Side-chain replacements in a minibinder against an archaeal amidohydrolase-related protein

The target is an amidohydrolase-related domain-containing protein from Archaea.

Target sequence: MQYKIFDAHLHTYGTFLAKDDDLISYLDRHNVEKAIITTVNRAASSKIYANDDNGTGEEVSDENRVKKAFENLRKMMPKDQLDHQDVINISNLAPERFVKFFWFNPKIDRDDVDKNYRILENHFKMGFHGVKIHSGIHLIKIPRDIMSLASFMQEYNKNIPLYIHFTPKFSVFGGISSKDLAKLAQSFPNLTIILGHAGLAMEFAIDFGLSLKQYKNIYFETSCSIPYAILSLVKMIGHKRLLFGSDAPVTNPLQLEIEKIMCLPIRSDQKQDIFYNNTNKLFLN

Starting binder sequence: MFFFFFFSLRAYESASEEDKEKALKIKDLLDSDDDDDDEEIFDILTSNPNGINLIFLVAFFYLKKIFENYTEEERKEVIKIVFE

A model of the two together, with the target as the first chain:
């Protein structure tokens, strides 16, 4: 492999990192030079991974499993902002390699705007250079629930990106449409938006290509998307707006997500841009 | 490649009119910016033995509306750029 790799979406822990392994060694084995790193919702991850299925000996229909999954998701919703000490500790081992993103929940203390601005500013002063939100886990309606967050970020430092986990609108809990994202991008044209898991499948890649191409402040992160969806975004929007991301080691192993880009029928300079240069440019002063 | 559309179309073809109306209500609640409707959506999904099928029906109605909003020129562009 000849490409420099800047992973636009990495977690500190997860299923695909063995317990006797460490994250930096994992990055080194896969030739990942830099990464945007954020924390994990430890309570949710622990329950999902440790208790694959909490069968009780009852007859369990597919419907009851869906109900149980929703109930577990709501129980796993944090009551306080996530603790990022894991991100800080890992980043301090190799400061030049990590860009820290603060995973923020705007629904917590939503009526105490000053408290939330203080929390955000404190993390920026600690060297966090981005914010992540997850509409699905935190049941966020976009743009409605993040207007004050977006306004604060744009006013504080327009070079701090907002990473938004894409969940399809019809997933029913915290889903996002291209129209929701267009409203956000239109309202905050100086805010850099990174759309996480952009594409997933062809329906969304085509929709994004038609609906979001004109919003130059939106970037499209590739983790979890099928290769043809990524290729469609390259064809419709152009490779300069795509960012390689893995969602490793939670959802995906690094190698698999890297190979999705390696296998694309595009030029090597386009692959280098997607793997590294596009993300790196977001953090150059 | 159009996994969500094809599976949702199959759900639509077999669905009762009652379930279609429930799915359209869920879609309207999802499209609303008023109030926090998540509990109403959750109640519909969890009180109905067809909850998984309702999700696929919501997907069908949502995707159908998205595809209907494409102009003829946009549809031709997608065919040319993506599939040719």
């Amino acid at each position: 492999m000849q490409y420099k790799i800047f992973d636009a979406h990495l977690h500190t822990y997860g299923t695909f990192l063995a317990k006797d392994d460490d994250l930096i060694s994992y990055l080194d084995r896969h030739n990942v030079e830099k990464a945007i790193i954020t924390t994990v919702n430890r309570a949710a991850s622990s329950k999902i991974y440790a208790n694959d299925d909490n069968g009780t000996g009852e007859e369990v229909s597919d419907e009851n499993r869906v109900k149980k999954a929703f109930e577990n998701l709501r129980k796993m919703m944090p009551k306080d902002q996530l603790d990022h000490q894991d991100v800080i500790n890992i980043s301090n081992l190799a400061p030049e390699r990590f860009v820290k993103f603060f995973w923020f929940n705007p629904k917590i203390d939503r009526d105490d705007v000053d408290k939330n601005y203080r929390i955000l500013e404190n993390h920026f002063k600690m060297g966090f250079h981005g914010v992540k939100i997850h509409s699905g886990i935190h049941l966020i309606k976009i743009p409605r629930d993040i207007m004050s967050l977006a306004s604060f970020m744009q006013e504080y430092n327009k070079n701090i990106p907002l990473y938004i986990h894409f969940t399809p609108k019809f997933s029913v809990f915290g889903g996002i449409s291209s129209k929701d994202l267009a409203k956000l991008a239109q309202s905050f044209p100086n805010l850099t938006i990174i759309l996480g898991h952009a594409g997933l499948a062809m329906e969304f890649a085509i929709d994004f290509g038609l609906s979001l191409k004109q919003y130059k402040n939106i970037y499209f992160e590739t983790s979890c998307s099928i290769p043809y969806a990524i290729l469609s975004l390259v064809k419709m929007i152009g490779h300069k707006r795509l960012l390689f991301g893995s969602d490793a080691p939670v959802t995906n192993p690094l190698q698999l997500e890297i190979e999705k880009i390696m296998c694309l029928p595009i030029r090597s300079d386009q692959k280098q841009d997607i793997f590294y240069n596009n993300t790196n440019k977001l953090f150059l002063n | 490649m159009f996994f969500f559309f094809f599976f949702s179309l199959r759900a639509y073809e077999s669905a009762s009119e009652e379930d279609k109306e429930k799915a359209l209500k869920i879609k309207d609640l999802l499209d609303s910016d008023d109030d926090d409707d998540d509990e109403e959506i959750f109640d519909i999904l969890t009180s109905n033995p067809n909850g998984i099928n309702l999700i696929f029906l919501v997907a069908f109605f949502y995707l159908k509306k998205i595809f209907e909003n494409y102009t003829e020129e946009e549809r031709k562009e997608v065919i040319k750029i993506v599939f040719e």

Every structure and binding outcome described here is a computational prediction, not a measurement.

The first mutant combines F5->Y, D35->K, F42->H and L63->F. Binder F5 makes a backbone hydrogen bond with target E203, and D35 grazes target K141 and R144. Binder F42 rests on target F70, and L63 on target F170 and E203. The replacements are thought to leave the binder about as able to bind, so the starting sequence remains the working design. Y5 adds packing on target E203, K35 forms a backbone hydrogen bond with target R144, H42 stays on target F70, and F63 extends to target F204. These sites seem tolerant, although gains and losses could cancel.

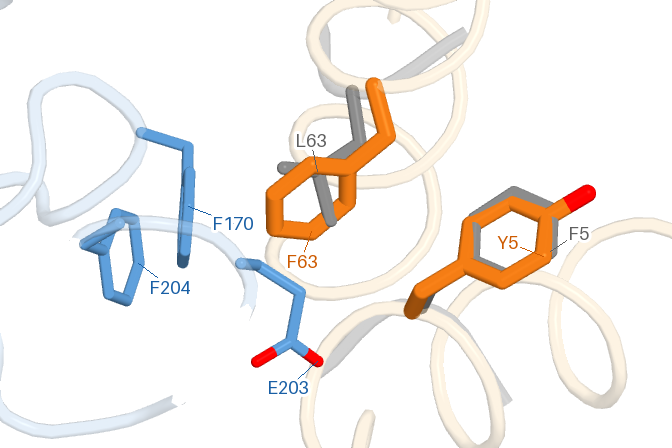
L63->F and F5->Y near target F170, E203 and F204, with old side chains in gray, new ones in orange and target residues in blue. Dashes in these pictures mark polar contacts in a single prediction; only those that persist from model to model count as bonds in the text.

I81->V shortens a side chain in binder helix 5 that lies against target K235 and M236. For binding, it presumably puts the mutant on par with the working design, which is retained. V81 keeps these partners, adds target S232 and makes a backbone hydrogen bond with target K235. The extra carbon of isoleucine appears dispensable.

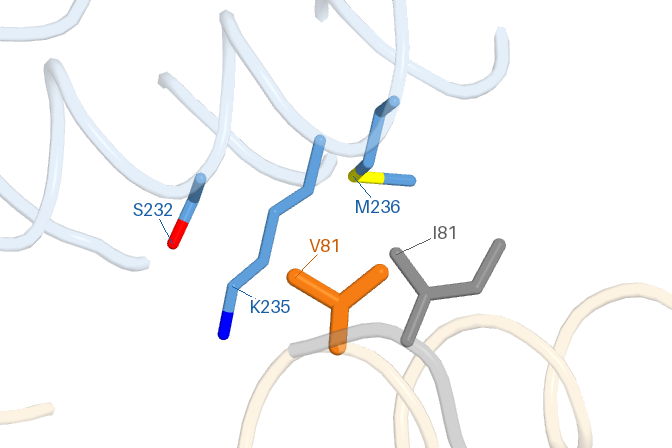
I81->V with target S232, K235 and M236.

F83->Y alters a residue near the binder's C-terminus that has no persistent contact with the target. The modelled complex appears about as stable as that of the working design, and the replacement is not kept. Y83 also stays off the target, so its hydroxyl probably has little to contribute.

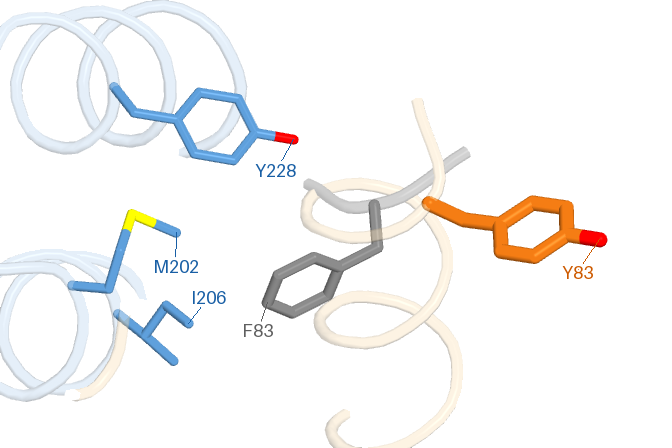
F83->Y with target M202, I206 and Y228.

V58->L enlarges a side chain in binder helix 4 that touches target F170. The prediction is essentially no change from the working design, which stands. L58 meets the same ring, suggesting that either aliphatic residue provides adequate nonpolar cover.

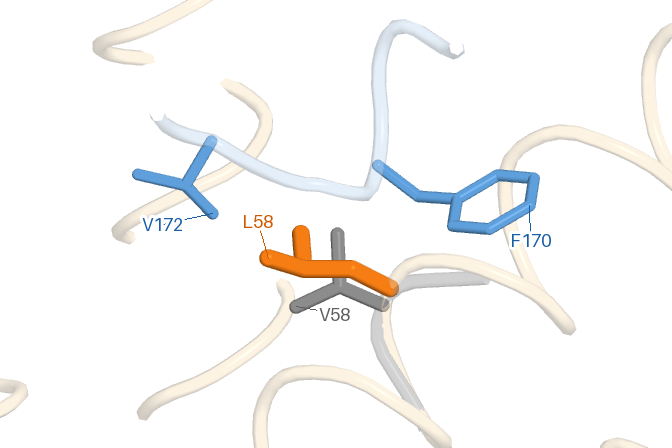
V58->L with target F170 and V172.

L63->N puts an amide in binder helix 4, where leucine contacts target F170 and E203. This mutant is thought to be far less able to bind and is discarded. It cannot be placed reliably on the target, so its contacts are unknown. Since phenylalanine was tolerated here in the first mutant, the site probably needs hydrophobic bulk. Asparagine is costly to bury without hydrogen-bond partners and is also a poor helix former.

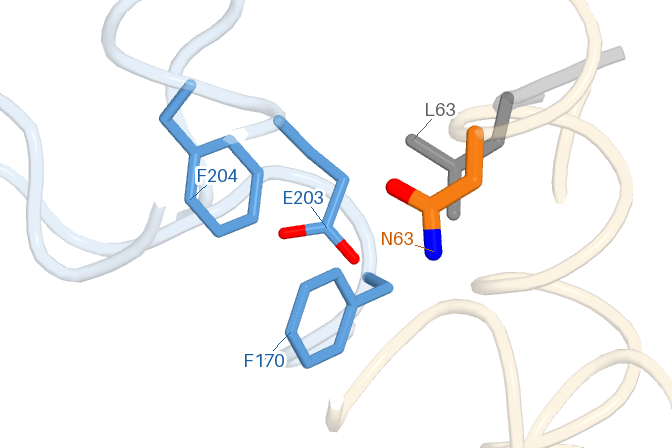
L63->N with target F170, E203 and F204.

F42->E introduces an acid in binder helix 3, where phenylalanine sits against target F70. It presumably makes the binder far superior to the working design, and the mutant takes over that role. E42 still packs on target F70 and forms a salt bridge with target R74, while binder E39 loses its bridge to that arginine. Binder T46 also comes onto target F70. Glutamate likely fits because its methylene groups can lie against the ring while its carboxylate reaches the positive charge. Histidine, tried among other replacements, kept only the ring contact.

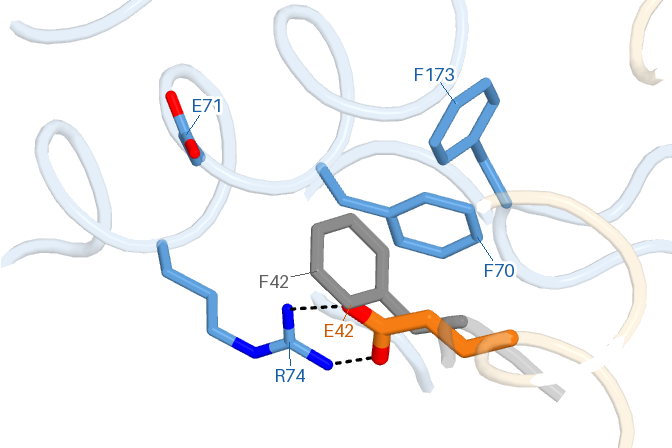
F42->E with target F70, E71, R74 and F173.

F4->N alters binder helix 1, where phenylalanine nestles among target F170, A201, E203 and F204 and makes a backbone hydrogen bond with target E203. The predicted complex appears far less stable than that of the working design, and the replacement is dropped. N4 retains the hydrogen bond and touches target F170 but loses the remaining packing. A small polar group probably fills this largely nonpolar site poorly.

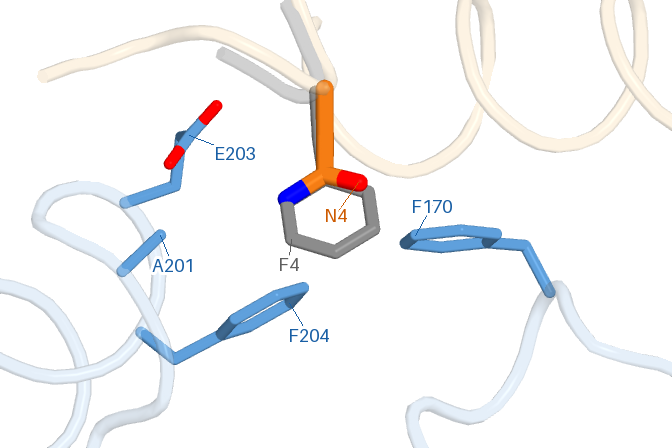
F4->N with target F170, A201, E203 and F204.

The next mutant carries F2->V, F3->R, I55->V and F67->R. Binder F2 covers target M202, E203 and I206, while F3 touches target I226 and makes a backbone hydrogen bond with target E203. Binder I55 rests on target V172, and F67 brushes target E203. Predicted binding shows a large regression from the working design, which is retained. V2, R3 and R67 make no lasting target contacts, V55 only skims target V172, and binder M1 loses target M202 and Y228. Release of the binder's N-terminus is a plausible cause, but no single replacement can be blamed.

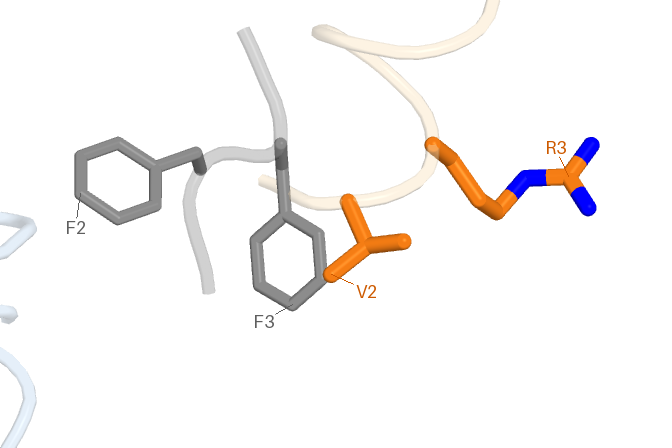
F2->V and F3->R, with the old binder laid onto the new pose and no target residue close enough to draw.

Another mutant combines F4->L, P49->K, E74->D and I81->V. Binder F4 occupies the site beside target F170 and F204, loop residue P49 grazes target E63, and E74 lies on target L210. Binder I81 contacts target Y228, S232, K235 and M236. The mutant is thought to be better able to bind and becomes the working design, with all four replacements carried forward.

L4 keeps target F170, F204 and the backbone bond to target E203, so hydrophobic character may matter more there than an aromatic ring. K49 and D74 have the same partners as before, and V81 shifts its backbone bond from target Y228 to K235. Binder D31 gains a salt bridge with target K169. The improvement cannot be assigned to one replacement, and I81->V alone was neutral in the starting design.

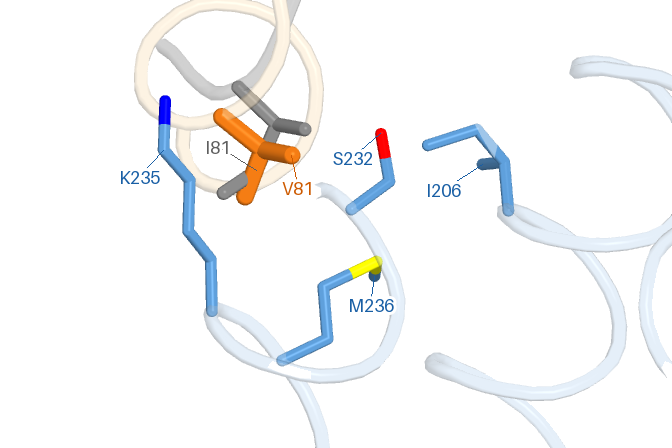
I81->V with target I206, S232, K235 and M236.

M1->R, F5->M, I55->L and A59->L are tested together. Binder M1 lies on target M202 and Y228, and F5 makes its backbone bond with target E203. Binder I55 lightly touches target V66, F170 and V172, and A59 abuts target F170. The set presumably makes binding inferior to that of the working design and is rejected. R1 keeps target Y228 but loses M202, M5 keeps the backbone bond, and L55 settles on target V172. L59 contacts target F170, while binder L63 loses that ring. Crowding by L59 or the charge at position 1 could be responsible, but neither is isolated.

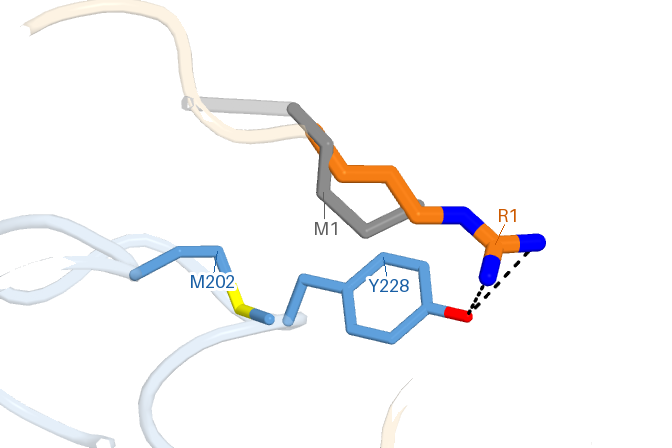
M1->R with target M202 and Y228.

E21->Q removes a charge in binder helix 2, at a position without sustained target contact. The modelled complex appears about as stable as before, and the working design is unchanged. Q21 is likewise clear of the target, which probably explains the indifference.

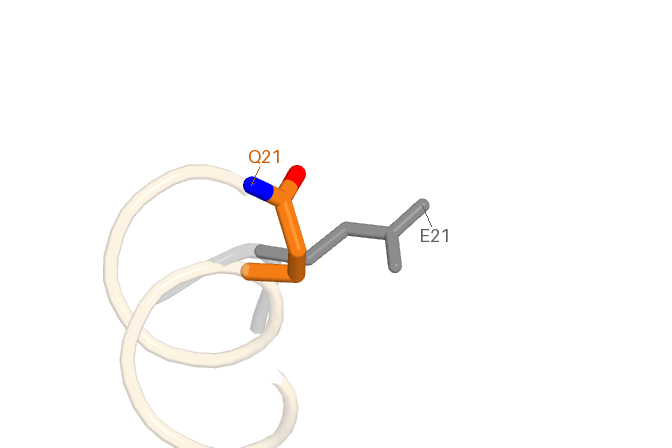
E21->Q, with no target residue close enough to draw.

A further mutant carries F2->W, I26->F, L45->E and Y62->R. Binder F2 covers target M202, E203 and I206, and I26 just reaches target V172. Binder L45 lies against target F70 and V172, and Y62 against target K169 and F170. The prediction is a large regression from the working design, and the mutant is set aside. No dependable binding arrangement emerges. E45 brings charge to a nonpolar patch and R62 could repel target K169, but the larger rings at binder positions 2 and 26 might also interfere.

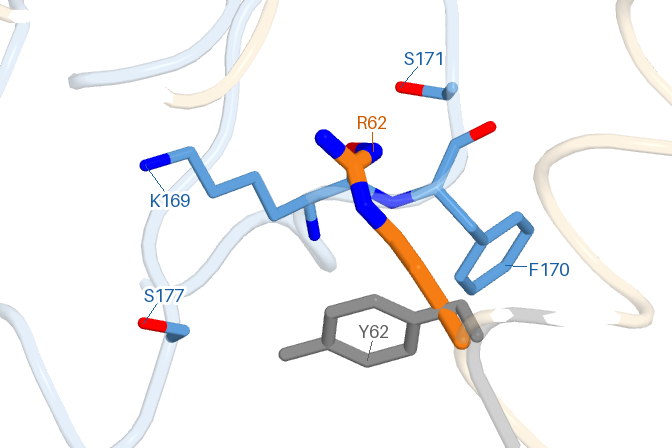
Y62->R with target K169, F170, S171 and S177.

M1->P changes the binder's first residue, which rests on target M202 and Y228. The mutant is thought to be about as able to bind as the working design and is not adopted. P1 preserves both contacts, probably because proline is nonpolar and its rigid backbone is easily accommodated at a chain end.

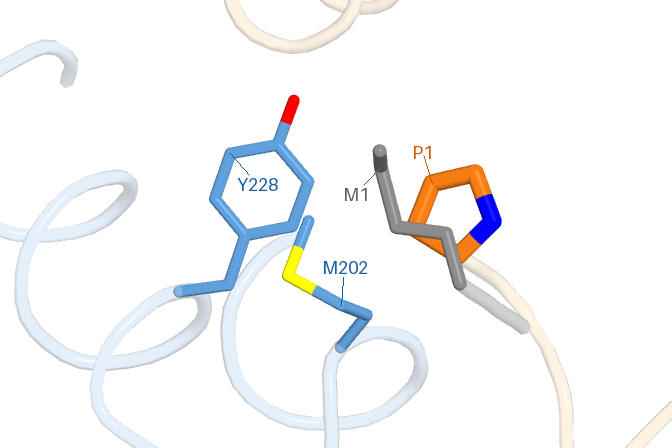
M1->P with target M202 and Y228.

K80->R exchanges basic residues in binder helix 5, where lysine has no regular target partner. It presumably leaves binding on par with the working design, which keeps K80. R80 forms a hydrogen bond to the backbone of target K235, and binder E77 moves from target M236 to L210. A bond at the edge of the interface may gain little over bonding to water.

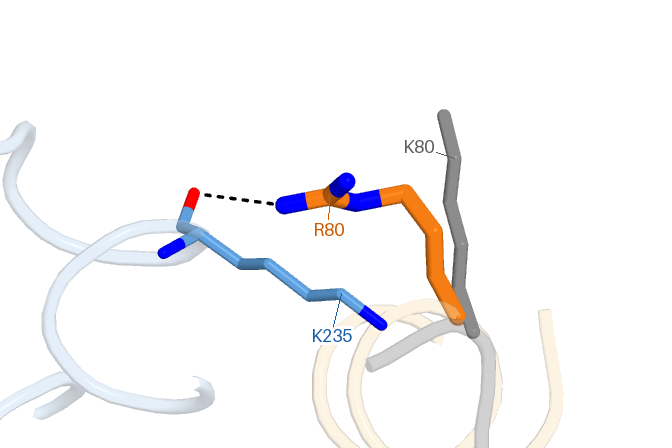
K80->R with target K235.

The next mutant combines I26->L, D35->S, T46->I and D74->E. Binder I26 brushes target V172, and D35 forms a salt bridge with target R144. Binder T46 contacts target V66, K67 and F70, and D74 lies on target L210. The predicted complex appears far less stable than that of the working design, and none of these replacements is kept. L26 leaves the target, S35 loses the salt bridge, I46 loses target V66, and E74 stays on target L210. Binder L30 also slips from target K169 and F170 onto V172. These losses may add up, although binder D38 now pairs with target R144, and the contacts do not single out a cause.

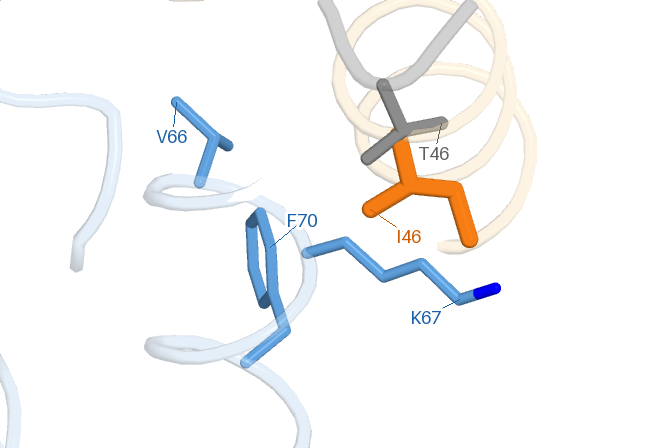
T46->I with target V66, K67 and F70.

The best design overall carries F4->L, F42->E, P49->K, E74->D and I81->V. It is predicted to bind far better than the starting design, with a confidently modelled interface.

Final binder sequence: MFFLFFFSLRAYESASEEDKEKALKIKDLLDSDDDDDDEEIEDILTSNKNGINLIFLVAFFYLKKIFENYTEEDRKEVIKVVFE

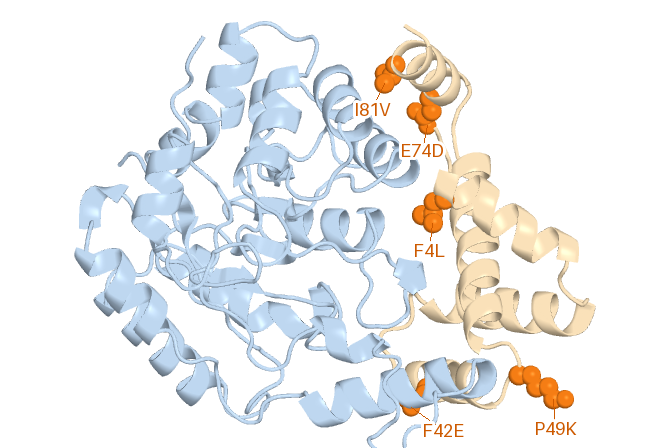
The whole final complex, with the target in pale blue, the binder in pale orange and side chains that differ from the start as orange spheres.

The predictions favor a binder that surrounds target F170 and neighboring F204 with hydrophobic surface. Binder positions 4 and 63 accept leucine or phenylalanine, with L30, V58, A59 and Y62 completing the cover of target F170. The binder's N-terminus does well with nonpolar residues against target M202, I206 and Y228 and with backbone hydrogen bonds to target E203. Valine or isoleucine suits binder position 81, beside target K235 and M236.

The clearest predicted gain comes from glutamate at binder position 42, which serves both target F70 and R74. Binder D31, D35 and D38 similarly face target K169, R144 and K141, although their individual value is untested. The predictions most clearly disfavor asparagine at binder positions 4 and 63. Combined replacements also suggest, less firmly, avoiding loss of the binder's N-terminal rings, charge at positions 1, 45 and 62, extra bulk at 59, and loss of the acid at 35. Conservative replacements at binder positions 21, 80 and 83 are expected to make little difference.